# Tuning a minibinder against shikimate kinase

The target is shikimate kinase from Bacillaceae.

Target sequence: MINMKPIALIGFMGSGKTSIGQLLGKKLAYPVIDLDEQIEKNTNMTIGAIFDTKGEEWFRNKEEEELNKWTGKNVIVSTGGGIISRKQSRIRLKQHFHTFWLHASFEEIMKRLVEEDGTRPLWQKSKEERKELYLKRESMYKQAAHYMISTDGRKKHEIAEEIIHLM

Starting minibinder: MKKVRLRAKAVDAEGRVLEEEDVEALVPDSFDSSLSLEFKGKRYYIMSDGSVLTEKNNEVGFAEVSGDEVRMNFLTESAIR

Folding the sequences together gives this model.
């Protein structure tokens, strides 16, 4: 029996959502859908213009509408980091998607961002403040995802194969 | 759309001000608590939970709004350049 639920990848910036999503798309022969690009196409507005003129609530409504369009399809949906902020979106991800939380430790995320960007992190001494923010995000990711996939020190192919195995 | 004058500050984890600028923040007419502003030539969007996003919907930091001041703690220096 083939499960007709789409795959969703969620996680903090720097967690590898884009690269893992592309690799899964190749391995499964599934289209990769960038939700933000779909919103821009369907509204004929950039994300920035939406935030400037319509605001956060309007954007989150469009996010939810767009997420719904992909239920029941064999696709991989790449999401923006803020999608988990809306409770209804977390519920939809849990109920209608195979949702995988790509988890990288905070240290690993910062290392990856420095390597891409060539600059050092600014936050270096307030782990307690970062921990509180991280715990808030962690609770939201847990509500939306079926699986947490650790990415620290792992090759992308290994991560993709694990996701495929858990499907 | 409503404009609000704020003192925007990029701060480090210890609260030291790295960069600052007087800005006009935009508050949409909709009924949320988000705002947008231009800081050092880049647009940022501060969500109701305090997260700071770019126009590409990438989270780059966390902000606290207090009175006429917004203090932004960015994840990297490149986020503010």
């Amino acid at each position: 029996m083939i499960n007709m639920k789409p795959i969703a990848l969620i996680g903090f910036m720097g967690s590898g959502k884009t690269s893992i999503g592309q690799l899964l798309g190749k391995k499964l022969a599934y289209p990769v859908i960038d939700l933000d690009e779909q919103i821009e196409k369907n509204t004929n507005m950039t994300i920035g213009a939406i935030f400037d003129t319509k605001g956060e609530e309007w954007f989150r409504n469009k996010e939810e509408e767009e997420l719904n369009k992909w239920t029941g399809k064999n696709v991989i949906v790449s999401t923006g980091g803020g999608i988990i902020s809306r409770k209804q979106s977390r519920i939809r991800l849990k109920q209608h998607f195979h949702t995988f939380w790509l988890h990288a430790s905070f240290e690993e995320i910062m290392k990856r961002l420095v390597e891409e960007d060539g600059t050092r992190p600014l936050w270096q001494k307030s782990k307690e403040e970062r921990k509180e923010l991280y715990l808030k995000r962690e609770s939201m990711y847990k509500q939306a995802a079926h699986y947490m996939i650790s990415t620290d020190g792992r090759k992308k192919h290994e991560i993709a194969e694990e996701i495929i195995h858990l499907m | 759309m409503k404009k609000v004058r704020l003192r925007a500050k990029a701060v480090d984890a210890e609260g030291r001000v790295l960069e600052e600028e007087d800005v006009e923040a935009l508050v949409p007419d909709s009924f949320d608590s988000s705002l947008s502003l231009e800081f050092k030539g880049k647009r940022y969007y501060i969500m109701s939970d305090g997260s700071v996003l770019t126009e590409k919907n990438n989270e780059v930091g966390f902000a606290e709004v207090s009175g006429d001041e917004v203090r932004m703690n960015f994840l990297t220096e490149s986020a503010i350049r």

Every structure and every change in binding described here is a computed prediction, not a measurement.

## The contacts around target R120 and D52

The first variant carries E77K. Binder E77 sits in a loop, where it forms a salt bridge with target R120 and rests against target L122. The mutation likely makes the design a looser binder than the starting sequence, which remains the running best. No reliable bound arrangement emerges, plausibly because lysine turns an attraction to arginine into a repulsion.

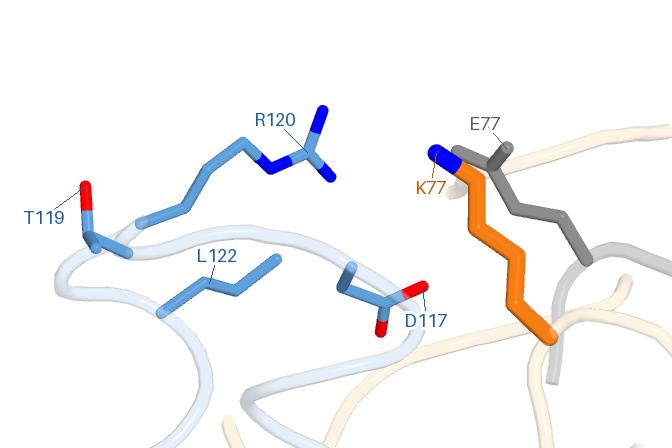
E77K near target D117, T119, R120 and L122, with the old side chain in gray, the new one in orange and target residues in blue. Only one of the repeated predictions is pictured each time, with dashes for its possible hydrogen bonds; only those that persist from model to model count as bonds in the text.

The next variant combines three strand mutations: L18F, Y45K and F74T. Binder L18 leans on target L122, and binder F74 grazes target L122 and R130. Binder Y45 lies against target G48, F51 and D52, hydrogen bonding to the G48 backbone and to D52. If these mutations are applied, binding is expected to drop sharply. The complex cannot be modelled with confidence. Losing the tyrosine's ring and hydroxyl looks costly, but any of the three could contribute.

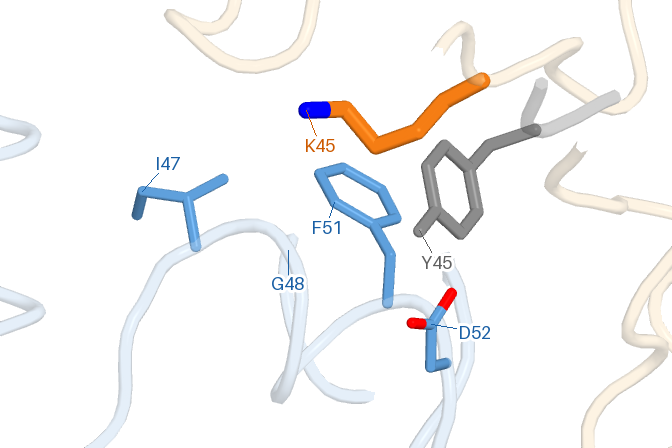
Y45K beside target I47, G48, F51 and D52.

D29E lengthens an acidic side chain in a binder loop, at a position with no lasting target contact. Introducing it increases predicted affinity, and this variant becomes the running best. E29 has no steady partner either, but elsewhere binder N73 now meets target W123, binder S78 meets target T119, and binder E77 forms a backbone-to-backbone hydrogen bond with target R120. The binder may settle a little differently, though the contacts do not show how the mutation causes that.

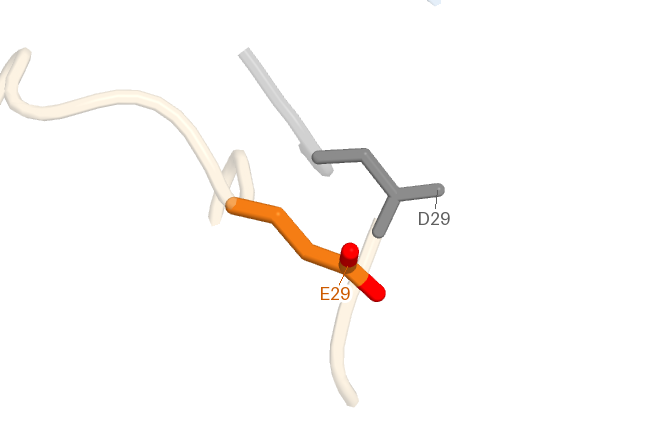
D29E, with no target residue near enough to be drawn.

## The binder's strands and the loop facing target L122

S36E and E59F arrive together. Binder S36, on the third strand, hydrogen bonds to target D52, while binder loop residue E59 touches target M13 and forms a salt bridge with target R137. Compared with the running best, the pair produces much looser predicted binding. There is no trustworthy pose to inspect, but two explanations are plausible: one mutation puts an acid next to an acid, and the other removes an arginine's charge partner.

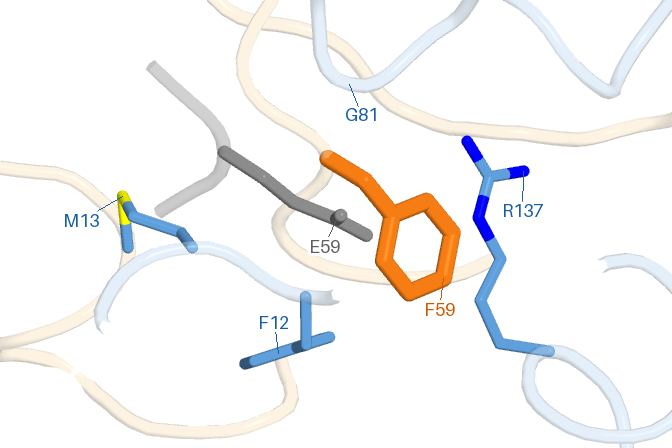
E59F among target F12, M13, G81 and R137.

F74H puts a smaller, more polar ring on the binder's seventh strand, where F74 only brushes target L122 and W123. Predicted affinity turns out far lower, and the binder's placement becomes uncertain. Such faint contacts do not explain so large a loss. The phenylalanine may instead support the binder's own fold.

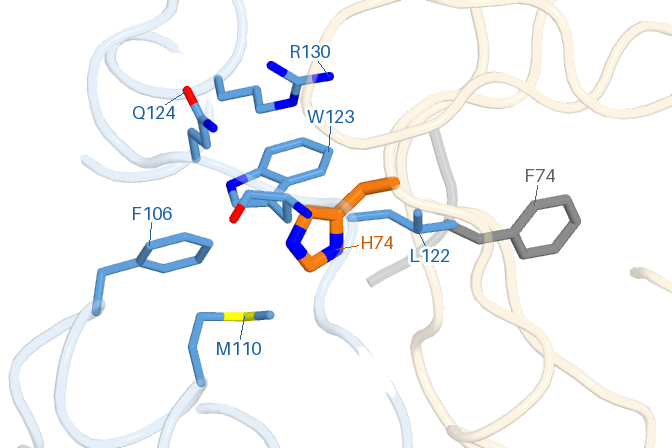
F74H laid onto the earlier design's pose, near target M110, L122, W123 and R130.

E77K returns, now on the design carrying D29E. Here binder E77 lies against target R120 and L122, holding the arginine through both a salt bridge and a backbone hydrogen bond. The mutation likely makes the binder much looser than the running best. Again no dependable complex forms in the model, consistent with a positive charge being unwelcome beside target R120.

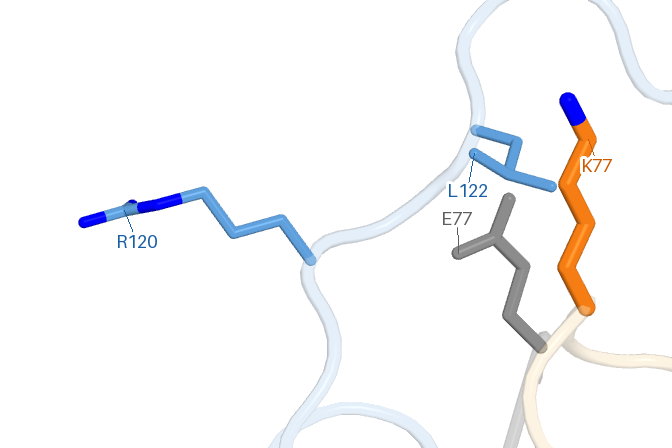
E77K next to target R120 and L122.

Another variant joins A13Q, L26A and S78H. In the binder's loops, A13 contacts target Q124, and S78 hydrogen bonds to target D117 and T119. Binder L26, on the second strand, just reaches target D52. With all three applied, binding is predicted to fall steeply, and the docking is unresolved. The two small loop residues may occupy spaces that glutamine and histidine fit poorly, although neither mutation is tested alone.

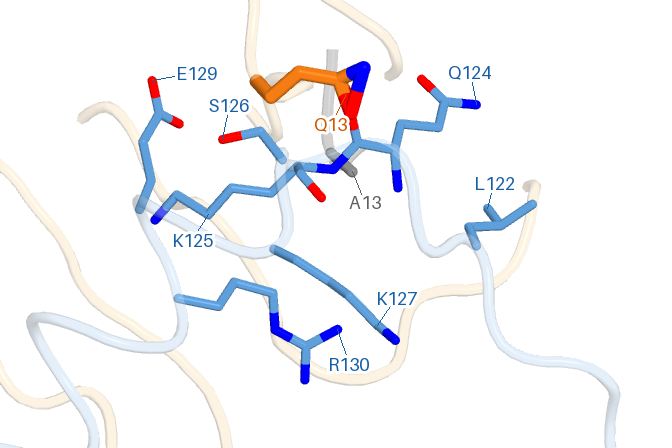
A13Q near target L122, Q124, K125, S126 and R130.

S36H, E55W and E59Y place three rings on the binder. S36 hydrogen bonds to target D52, binder loop residue E55 skims target I47 and G48, and binder E59 contacts target M13 and pairs with target R137. Introducing them greatly decreases predicted affinity and leaves no credible pose. Added bulk may crowd the interface, and this variant shares the loss of the E59 charge with the earlier one carrying E59F.

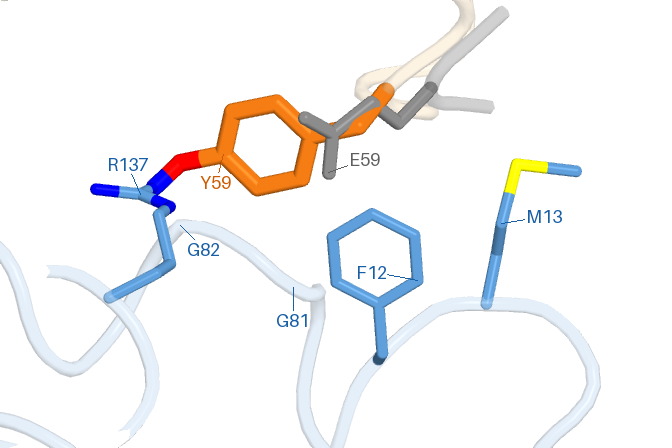
E59Y among target F12, M13, G81, G82 and R137.

F74L keeps binder position 74 hydrophobic but removes the ring that lightly touches target L122 and W123. Against the running best, it produces far looser predicted binding, with no well-defined complex. Since both leucine and histidine fall short, the position seems to need phenylalanine's combination of size, shape and nonpolar character.

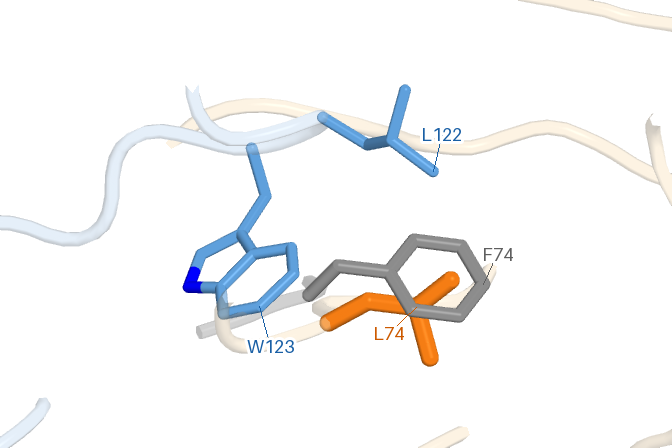
F74L beside target L122 and W123.

## The rim along target D52 to E57

L26A now appears alone, trimming the binder leucine that just reaches target D52. Predicted affinity turns out about the same, and the running best keeps L26. The alanine has no steady target contact, and binder S36 loses its hydrogen bond to target D52, so that bond appears dispensable. The result also points toward A13Q, S78H or the combination as the trouble in the earlier triple variant.

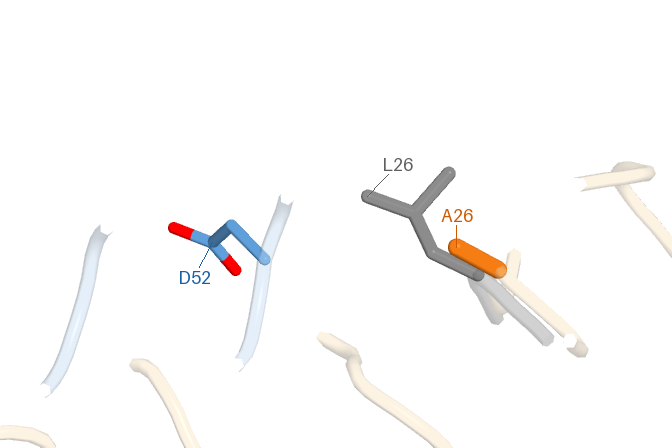
L26A near target D52.

M1T shortens the binder's first residue, which rests on target D52 and T53. It likely makes the design a looser binder than the running best. Threonine only grazes those two residues, and a new contact between binder P28 and target G55 apparently does not compensate. Methionine's long, flexible side chain probably supplies reach that threonine lacks.

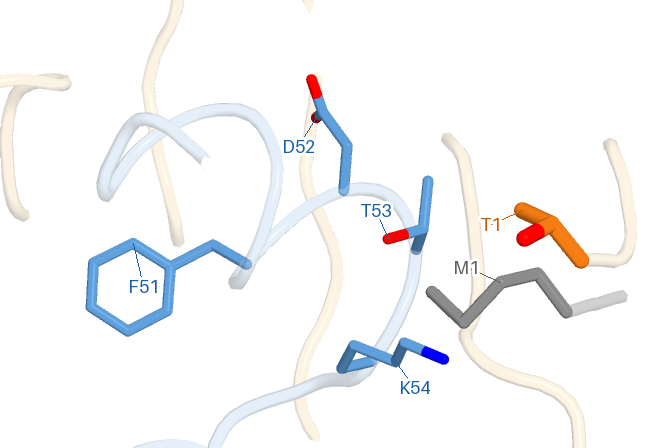
M1T alongside target F51, D52, T53 and K54.

A13Y, D32N and D49E alter three binder loop positions. A13 touches target Q124, and binder D49 forms a salt bridge with target R137. Binder D32 hydrogen bonds to the backbone of target E57 while sitting close to its negative charge. If these mutations are applied, binding is expected to go down substantially.

The tyrosine spreads across target L122 through K125, but the asparagine has no steady contact. Binder E49 keeps the salt bridge while approaching the like charge of target E56, and the three contacts gained with D29E disappear. A broader footprint at one position evidently can coexist with a poorer fit overall.

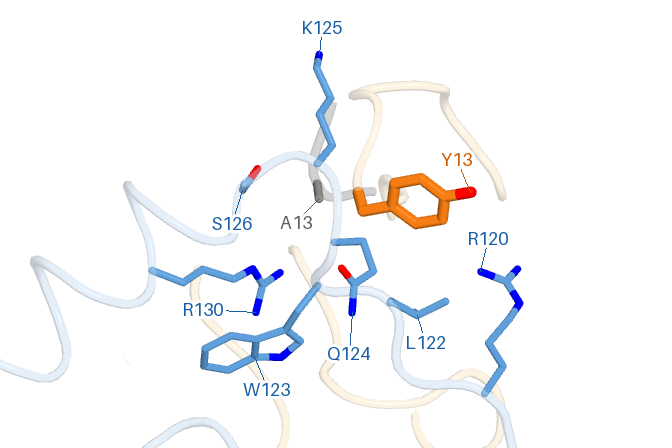
A13Y near target L122, W123, Q124, K125 and R130.

D32L and E77R replace two binder acids. D32 bonds to the backbone of target E57, while binder E77 pairs with target R120 and touches target L122. Introducing both decreases predicted affinity by a wide margin, and the bound geometry is unreliable. Arginine facing arginine would fit the repulsion suggested by E77K, though D32L may add its own cost.

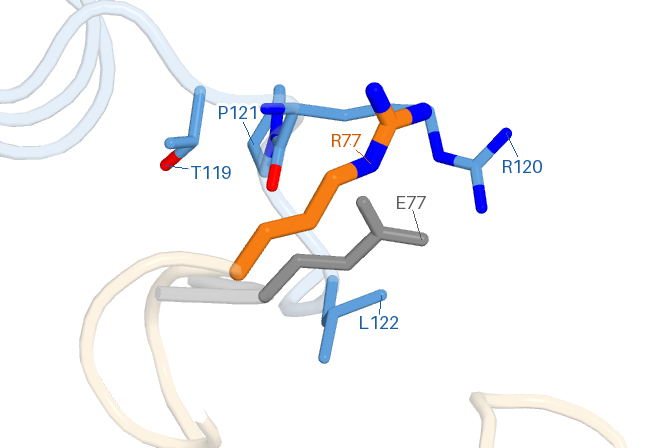
E77R laid onto the earlier design's pose, with target T119, R120, P121 and L122.

## The surfaces around target F51 and L133

S51A and L53V shrink two side chains on the binder's fifth strand. S51 makes slight contact with target R137, and binder L53 sits against target F51. Compared with the running best, the pair produces tighter predicted binding, so both are carried forward with D29E.

Binder A51 now packs against target L133, binder V53 keeps the contact with target F51, and binder E59 gains one with target G81. Alanine is a natural neighbor for leucine, and smaller side chains may let the strand sit closer. The two mutations share the credit.

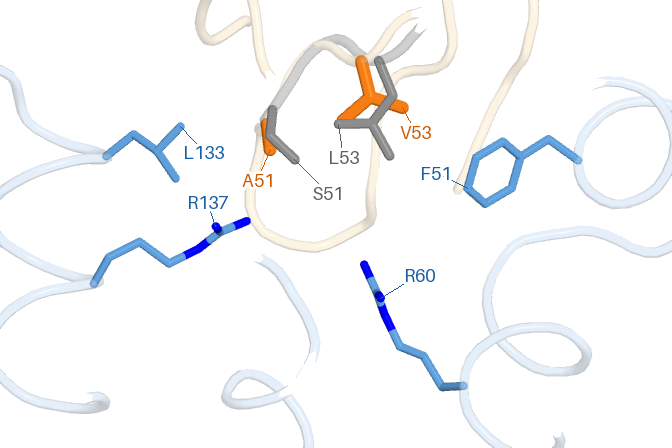
L53V and S51A with target F51, R60, L133 and R137.

A51N and F74S follow. Binder A51 rests on target L133, and binder F74 now uses its backbone to hydrogen bond with target W123. Predicted affinity turns out much lower.

The asparagine only brushes target L133 and R137, and the serine's backbone bonds to target R130 instead. Binder A13 gains a contact with target L122, and binder E77 bonds to target D117 while nearing its like charge. Meanwhile, binder M1, L18 and S34 lose their respective contacts with target T53, L122 and E56. This widespread shift fits a structural role for F74, though a polar residue facing target L133 may also hurt.

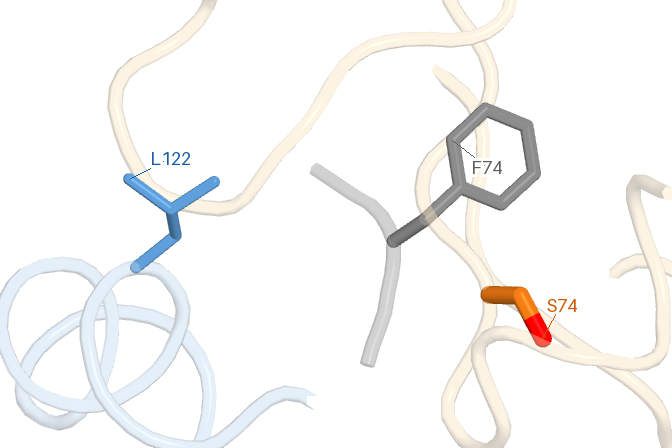
F74S near target L122.

M47V and E77Q change separate patches. Binder M47, on the fourth strand, lies against target F51 and E56, and binder E77 has its salt bridge and backbone bond to target R120. Together the mutations likely make the binder far looser than the running best. Valine keeps both of methionine's partners and binder L26 gains contact with target D52, but the glutamine retains only the contact with target L122. Losing the hold on target R120 is the most visible explanation, although valine may also fill its space less well.

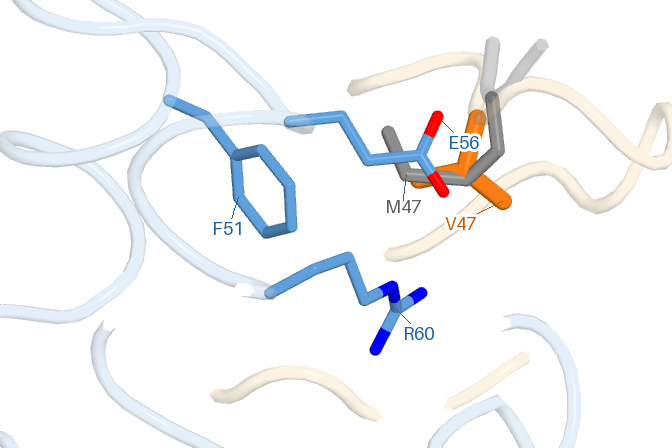
M47V beside target F51, E56 and R60.

V4I, P28L and S36G come as a set. Binder V4, on the first strand, has no steady target contact, binder loop residue P28 grazes target G55, and binder S36 hydrogen bonds to target D52. If these mutations are applied, binding is predicted to go up, making this variant the running best.

Binder L28 now lies against target F51, while I4 and G36 have no lasting target partners. Binder M1 reaches target K54, and binder L26 settles on target D52. Binder E29 takes over a hydrogen bond to the backbone of target E56 from binder D32, which no longer sits close to that acid. Extra hydrophobic cover for target F51 is an appealing explanation, but none of the three mutations is isolated.

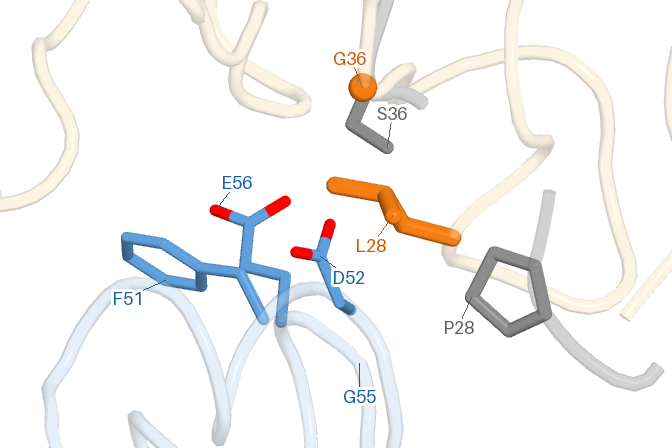
P28L and S36G with target F51, D52, G55 and E56.

## The interface as a whole

The best design overall carries V4I, P28L, D29E, S36G, S51A and L53V. It is predicted to bind far better than the starting design, and its interface is modelled with confidence.

Final sequence: MKKIRLRAKAVDAEGRVLEEEDVEALVLESFDSSLGLEFKGKRYYIMSDGAVVTEKNNEVGFAEVSGDEVRMNFLTESAIR

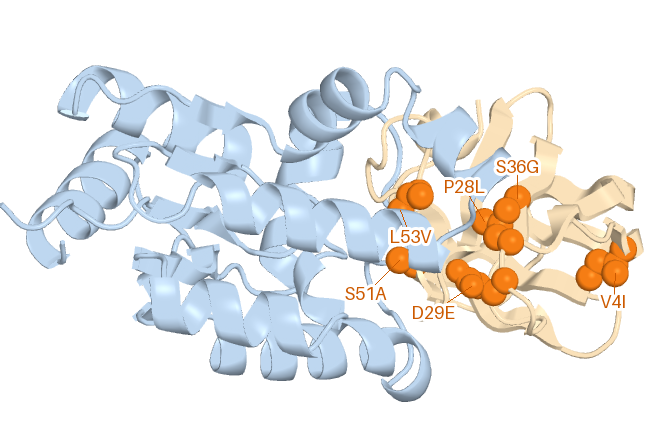
The whole final complex, with the target in pale blue, the binder in pale orange and side chains that differ from the start as orange spheres.

The predictions favor a hydrophobic cluster around target F51, supplied by binder L28, Y45, M47 and V53. Beside it, target D52 takes a hydrogen bond from binder Y45 and a salt bridge from binder R43, and a long methionine at binder position 1 does better than threonine. Small residues are accepted at binder positions 36 and 51, although both entered with other mutations.

Along the target loop containing L122 and W123, the favored design uses backbone hydrogen bonds from binder N73, F74 and L75, with the leucine also touching target M13, M110 and L113. The small polar residues T76 and S78 on the binder hydrogen bond to target D117. Acids are favored at binder positions 49 and 59, opposite target R137, and at position 77. Every variant replacing E77 fares worse, even though its salt bridge to target R120 is absent from the final model.

The predictions argue most directly against a positive charge at binder position 77 and against replacing F74, however little its side chain seems to touch the target. Less certainly, because the evidence comes from combined mutations, they also disfavor replacing binder Y45 or trading binder E59 for a bulky aromatic residue.